Reshaping a minibinder against a YqaJ viral recombinase domain

The target was a YqaJ viral recombinase domain-containing protein, or possibly one domain of it.

Target sequence: MISDHDRSYYIGASDTQYVVGNWSTYSFERWYLTKVGMDRMSYSNDAMKAGTAYEHRILESLNLDGLEMDRQVIHGRLRVNLDGNTKDTIYEVKTYMFGKRFKPSKAYWEQVQVEMYATGLRKAFIVAYALQEDDYRNFYRKIEADRISFHPIDYDDEFITKMYLPRLELIIRCLDDGRFPREAV

Starting minibinder: GMTEEEKIKRMEELIDAFFENAEQFGKRTIKKVKESGSDELALKHLEYFEDIVGVSGRVLIRDLKEVLK

Predicted starting complex, target first:
Amino acid sequence: MISDHDRSYYIGASDTQYVVGNWSTYSFERWYLTKVGMDRMSYSNDAMKAGTAYEHRILESLNLDGLEMDRQVIHGRLRVNLDGNTKDTIYEVKTYMFGKRFKPSKAYWEQVQVEMYATGLRKAFIVAYALQEDDYRNFYRKIEADRISFHPIDYDDEFITKMYLPRLELIIRCLDDGRFPREAV
Amino acid sequence: GMTEEEKIKRMEELIDAFFENAEQFGKRTIKKVKESGSDELALKHLEYFEDIVGVSGRVLIRDLKEVLK
């Protein structure tokens, strides 16, 4: 994609929890160090490949008209990768362990907010799929419709304009100016 | 859990990665110093290198402590 020196240019929607979180935490420090090439995050592995394979098959099983998968949208310094979308709706796939009750996390909610912001789409669902133990070992197992649930996410303009964008701007300035982000005020 | 030998190997890997990453960042820093054209800008790049390595060192210590648990 872009060179190692350019990897700090774009911020993803999946990074939103770091942008809006506490910048003094271990998690933020690791994220920022990875962004600037001073740490290396794990590369893809079998668990990540399994999740990606199931995401595509889950989306396809929904039989949505005009479904597009893996669309990348550039919006300024944001580079957003959508699991799936139609003309007016984003579908973000999350998997979880069978037998547990799925509830969208704050981090998932924040990611979807930024996806809606960057794309201009106003409708979004988290599509949750319950994985059984055997699903982690076999990418080709049948997708079972009764394990799919839809969790609507409403766009929150105040989150975007009052929380996210101001903090995003500060982080972008730190990346460009060469300094470690510290919360102002 | 991990054996004592496995823990030592893991800690060595974390330390080695830290120094490799610091070396690469340092090389990028020197390139920016060479391109800076002024002592003031060059010092800014060196201060950034110091800041980044400092944060990375704290992260390394956190990781080493987790291996010992």
């Amino acid at each position: 994609m872009i060179s190692d020196h350019d990897r700090s240019y774009y911020i993803g929607a999946s990074d939103t929890q770091y942008v809006v979180g506490n910048w003094s935490t271990y998690s933020f420090e690791r994220w920022y160090l990875t962004k600037v090439g001073m740490d290396r995050m794990s590369y893809s592995n079998d668990a990540m490949k399994a999740g990606t394979a199931y995401e595509h098959r889950i989306l396809e099983s929904l039989n949505l008209d005009g479904l597009e998968m893996d669309r990348q949208v550039i919006h300024g310094r944001l580079r957003v990768n959508l699991d799936g979308n139609t003309k007016d709706t984003i579908y973000e796939v999350k998997t979880y362990m069978f037998g547990k009750r799925f509830k969208p996390s704050k981090a998932y909610w924040e990611q979807v907010q930024v996806e809606m912001y960057a794309t201009g789409l106003r409708k979004a669902f988290i599509v949750a799929y319950a994985l059984q133990e055997d699903d982690y070992r076999n990418f080709y197992r049948k997708i079972e419709a009764d394990r799919i649930s839809f969790h609507p996410i409403d766009y929150d303009d105040e989150f975007i304009t009052k929380m996210y964008l101001p903090r995003l701007e500060l982080i972008i300035r730190c990346l460009d100016d060469g300094r470690f982000p510290r919360e102002a005020v | 859990g991990m054996t004592e030998e496995e823990k030592i190997k893991r800690m060595e890997e974390l330390i080695d990665a830290f120094f490799e990453n610091a070396e690469q960042f340092g090389k990028r820093t020197i390139k920016k110093v060479k391109e800076s054209g002024s002592d003031e800008l060059a010092l800014k790049h060196l201060e950034y290198f110091e800041d980044i390595v400092g944060v990375s060192g704290r992260v390394l210590i956190r990781d080493l402590k987790e291996v010992l648990k």

The 69-residue binder met the target with two helices. Helix 1 rested F18, N21 and F25 against the target's M38. Helix 2 ran along the target's Y26, L33 and F180, and its D51, R58 and D63 formed salt bridges with the target's R182, E29 and R30, respectively. All structures and outcomes here were computed, not measured. Each mutant was built on the best design so far, the baseline, and compared with it.

1. The first mutant combined A22V, F25Q, D51Q and R58I. A22 had grazed the target's M38, F25 had packed against its V36 and M38, and D51 and R58 had formed salt bridges. The substitutions were predicted to make binding much worse. Both bridges vanished and Q25 kept only M38, so lost charge pairing and thinner packing probably shared the blame.

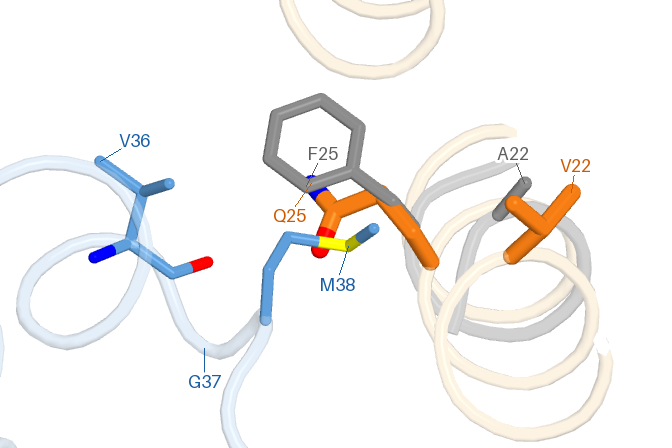
Binder F25Q and A22V near target V36, G37 and M38, with old side chains gray, new ones orange and target residues blue. In every panel, a dashed line is a polar contact in that particular model; the text follows the consensus of the predictions, so the two can differ.

2. Next came F25N, D51N and V59T. F25 and D51 again held their original contacts, and V59 sat against the target's Y26, R30 and L33. With these substitutions, predicted affinity fell sharply. No reliable pose emerged, but making two hydrophobic contacts polar while neutralizing a salt bridge was a plausible cause.

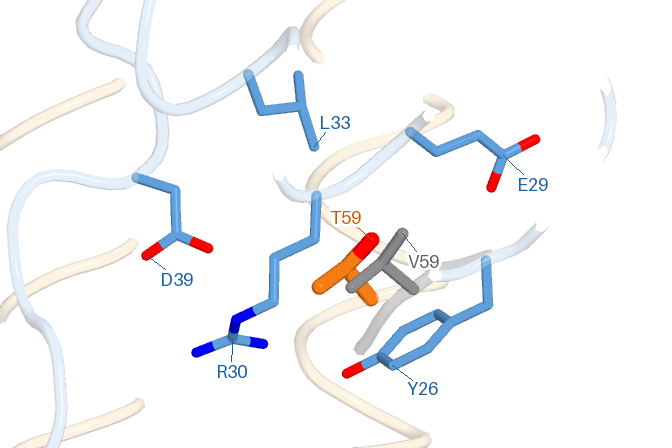
Binder V59T near target Y26, R30 and L33.

3. E20D and K44S changed residues without lasting target contacts, while S56K replaced a serine touching the target's L33 and M38. The set was roughly neutral for predicted affinity and was not kept. K56 added a salt bridge to the target's D39 and a hydrogen bond to its M38 backbone, perhaps offset by lost packing from binder F18, F25 and I52.

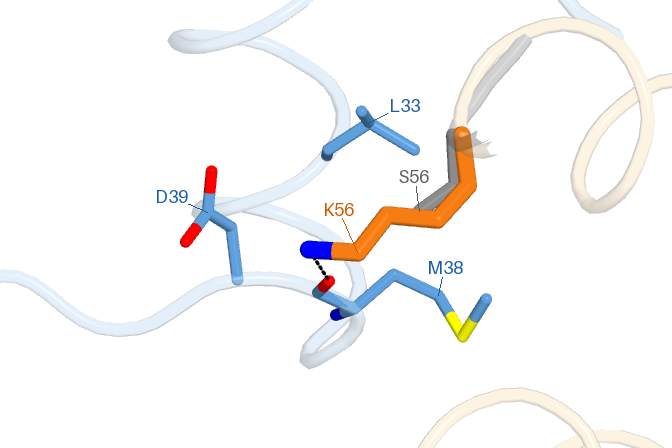
Binder S56K near target L33, M38 and D39.

4. This mutant carried A22F, I52L and R58H. A22 had brushed the target's M38, I52 had packed on its L33 and M38, and R58 had paired with its E29. Modelled binding was about preserved, and the baseline stayed. L52 also reached the target's Y32 and V36, while H58 made no lasting contact. Either the extra packing compensated or the bridge mattered little.

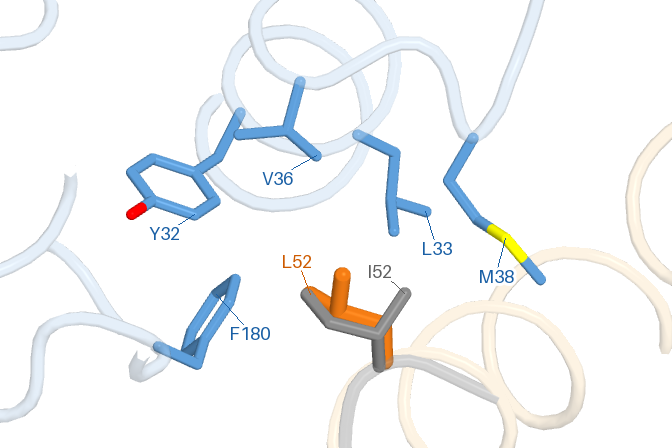
Binder I52L near target Y32, L33, V36 and M38.

5. R28N, V55W and V59R replaced an arginine hydrogen-bonded to the target's V36 backbone and two valines flanking its L33. Afterward, the binder was expected to bind far more loosely. It had no dependable pose. The large side chains may have crowded the target helix, with R59 also bringing positive charge near the target's R30.

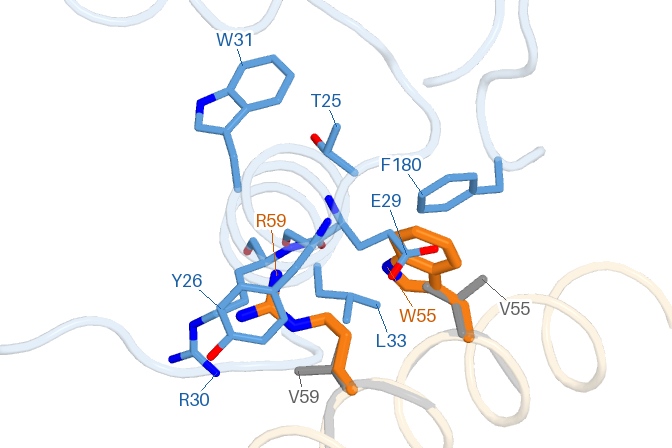
Binder V59R and V55W, overlaid on the baseline pose, near target E29, R30, L33 and F180.

6. E20D, A22V, F25M and D63V came together. E20 had no lasting contact, A22 and F25 lay by the target's M38, and D63 had bonded to its Y26 and R30. Predicted affinity worsened greatly, and the binder could not be placed with confidence. Valine could make neither of D63's polar bonds, though losing the F25 ring may also have hurt.

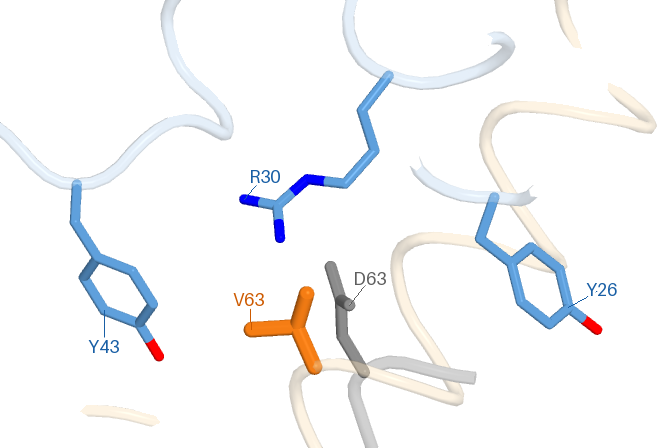
Binder D63V near target Y26 and R30.

7. N21Y and S56K changed two residues touching the target's M38. The pair was predicted to make the binder bind better, and this mutant became the baseline. Y21 packed on the target's M38 and D39, K56 repeated its bonds to that loop, and binder D51 gained a hydrogen bond to the target's F180 backbone. Since S56K had appeared in a neutral mutant, the broad tyrosine ring, alone or with the lysine, probably helped.

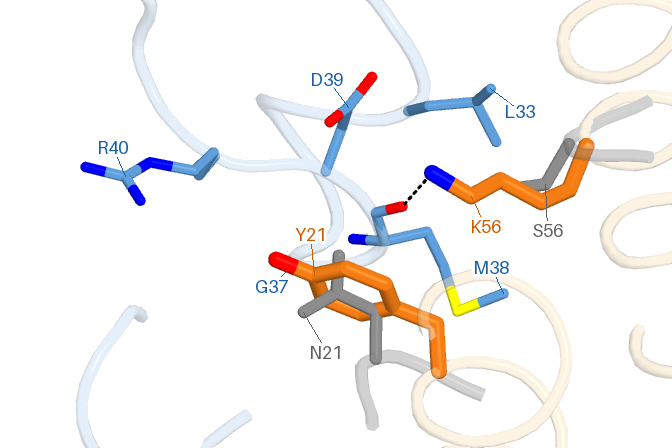
Binder N21Y and S56K near target M38, D39 and R40.

8. Y48Q and R58H replaced a ring lying on the target's G178 and R179 and the arginine paired with its E29. With both, computed affinity dropped steeply, leaving no trustworthy pose. R58H had been tolerated in mutant 4, albeit in different company, so suspicion fell mainly on losing the ring.

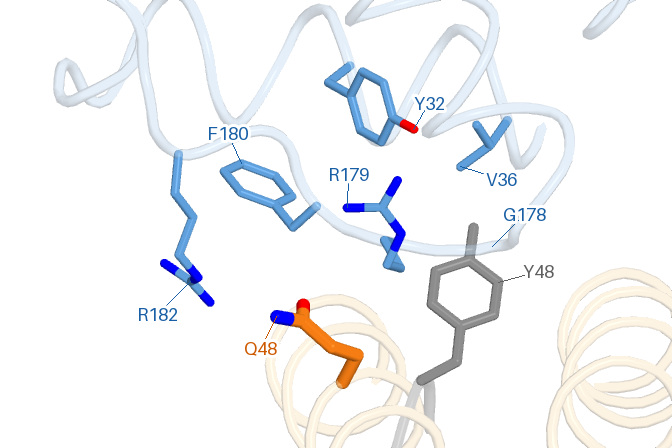
Binder Y48Q near target G178 and R179.

9. Q24R and G26A altered helix 1 residues with no lasting contacts, and Y48F removed the hydroxyl from the ring on the target's G178 and R179. The substitutions reduced predicted affinity and were dropped. F48 kept both contacts and added the target's V36, while R24 and A26 made none. The contacts did not explain the decline.

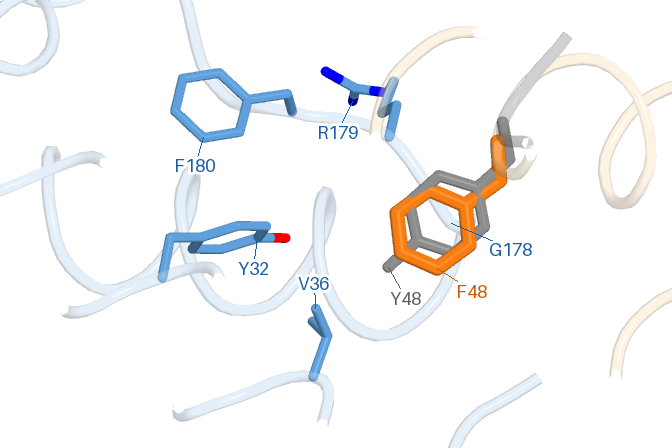
Binder Y48F near target V36, G178 and R179.

10. Y48F returned with D51Q and K56A. Y48 had covered the target's G178 and R179, D51 had bonded to its F180 and R182, and K56 to its M38 and D39. Modelled binding was diminished, so the baseline stood. F48 again reached the target's V36, but Q51 merely packed on its F180 and A56 on its L33. Losing two salt bridges and two backbone hydrogen bonds likely outweighed any new packing.

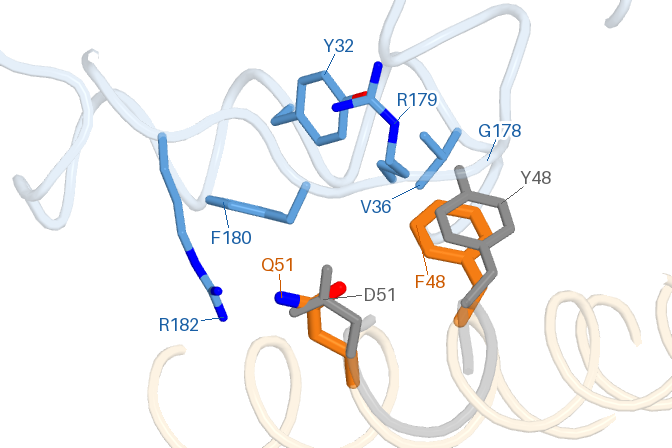
Binder Y48F and D51Q near target V36, G178, F180 and R182.

11. D51N, K56L and R58L neutralized the binder's partners for the target's R182, D39 and E29. After these substitutions, much looser binding was expected. No convincing pose remained, plausibly because three charge pairs were removed at once.

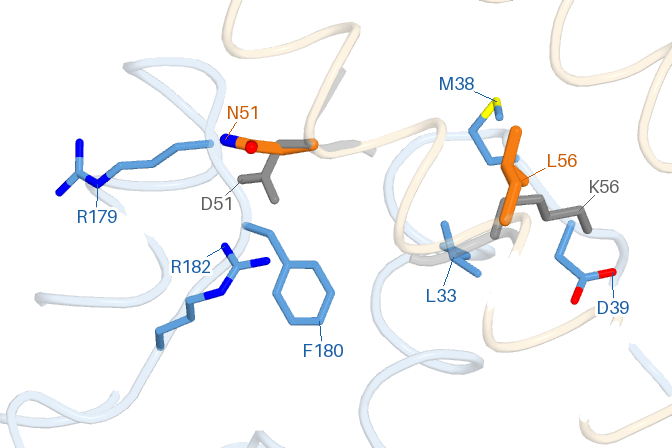
Binder D51N and K56L, overlaid on the baseline pose, near target M38, D39, F180 and R182.

12. This mutant combined K44R, Y48E, D51I and V59F. K44 had grazed the target's D177, Y48 and D51 had engaged its G178 to R182 loop, and V59 had sat by its Y26 and L33. Predicted affinity worsened severely, with no reliable pose. The lost ring, the lost acid or crowding at position 59 could each have contributed.

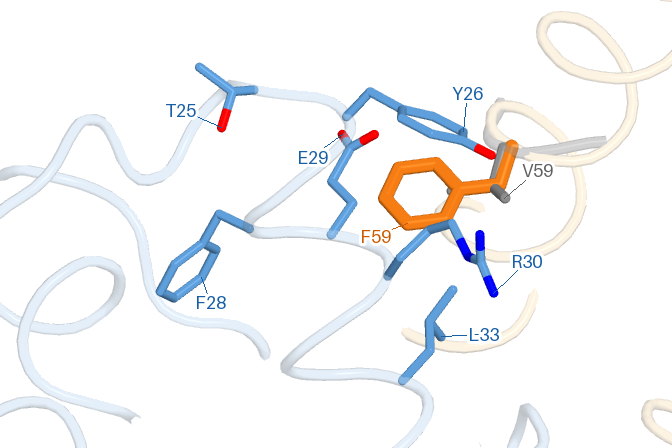
Binder V59F, overlaid on the baseline pose, near target Y26, R30 and L33.

13. A17D and K34A changed residues without lasting contacts, Y48F again altered the ring on the target's G178 and R179, and R62K replaced an arginine resting on its Y26. Together they were predicted to make binding better, and all four entered the baseline. D17 formed a salt bridge with the target's R40, K62 formed one with its E29, and F48 added its M1 and V36. Because Y48F had also appeared in two weaker mutants, the new charge pairs seemed the likelier explanation.

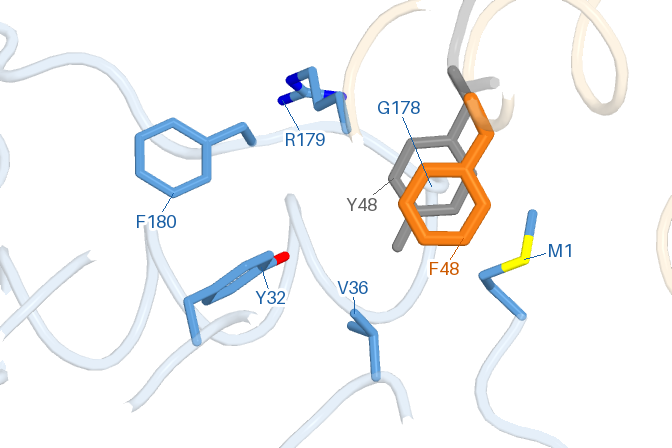
Binder Y48F near target M1, V36, G178 and R179.

14. K31R, D51E and K62Y followed. K31 had no lasting contact, D51 held the target's F180 and R182, and K62 touched its Y26 and E29. With these substitutions, predicted affinity rose, and all three were carried forward. E51 kept the aspartate's contacts, while Y62 stayed on the target's Y26 but gave up the bridge. Glutamate's longer reach or ring-to-ring packing may have helped, though the contacts did not settle it.

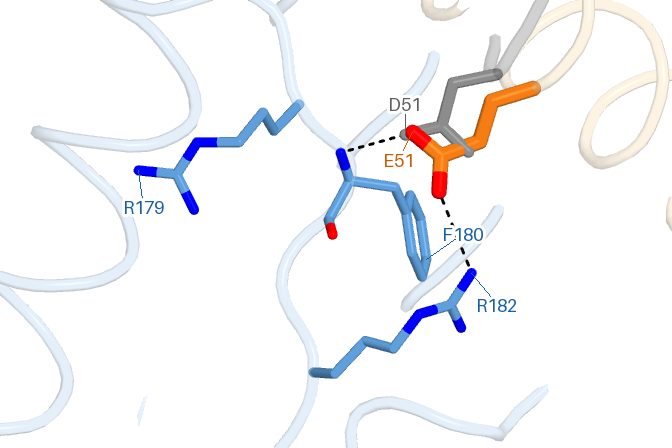
Binder D51E near target R179, F180 and R182.

15. Y21F, F48M, K56Q and R58Q came together. Y21 had by now formed a hydrogen bond to the target's R40, F48 lay on its V36, G178 and R179, and K56 and R58 paired with its D39 and E29. The substitutions greatly reduced predicted affinity and were discarded. No dependable pose was found, perhaps because a hydroxyl, a ring and two charges disappeared together.

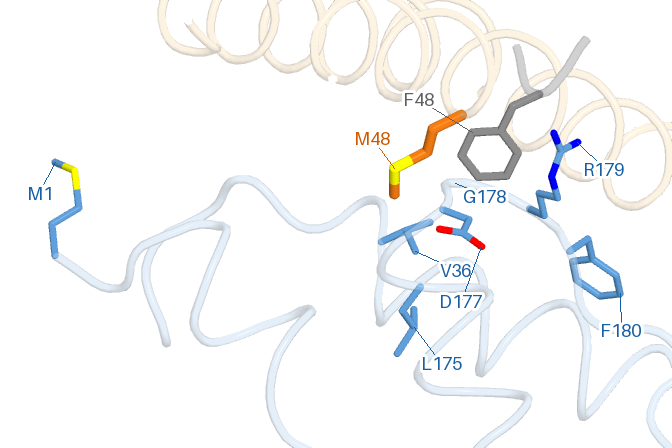
Binder F48M near target V36, G178 and R179.

The best design was mutant 14, which carried A17D, N21Y, K31R, K34A, Y48F, D51E, S56K and R62Y relative to the start. Its interface was modelled with confidence, and its predicted binding was far better than the starting design's.

Final sequence: GMTEEEKIKRMEELIDDFFEYAEQFGKRTIRKVAESGSDELALKHLEFFEEIVGVKGRVLIYDLKEVLK

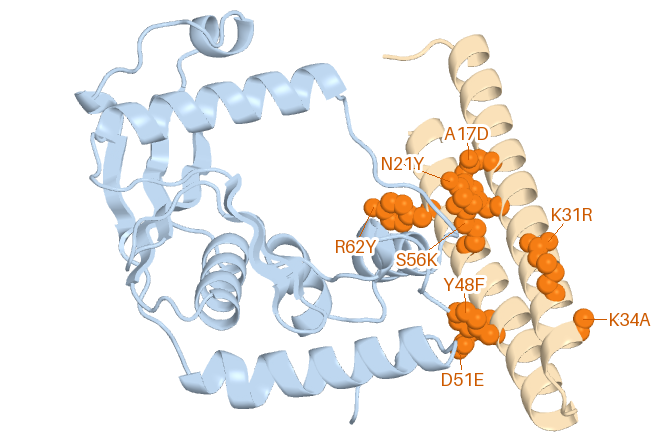
The final complex, with the target pale blue, the binder pale orange and side chains that differ from the start as orange spheres.

Because substitutions always came in groups, the lessons for single positions remained inferences. The predictions favored a hydrophobic center over the target's L33, V36 and M38, supplied by binder F25, isoleucine or leucine at 52, and compact valines at 55 and 59. They also favored aromatic rings around it: tyrosine at 21 on the target's M38 loop, tyrosine or phenylalanine at 48 on its G178 and R179, and possibly tyrosine at 62 on its Y26.

At the rim, the predictions favored complementary charges: an acid at binder position 51 for the target's R182, D63 for its R30, D17 for its R40 and K56 for its D39. Binder R58 paired with the target's E29, though one mutant lost that bridge at no clear cost. The changes to avoid, judging by the mutants predicted to bind worse, were removing the ring at 25 or 48, neutralizing 51 or 63, adding bulk at 55 or 59, making 59 polar, and stripping several salt bridges at once.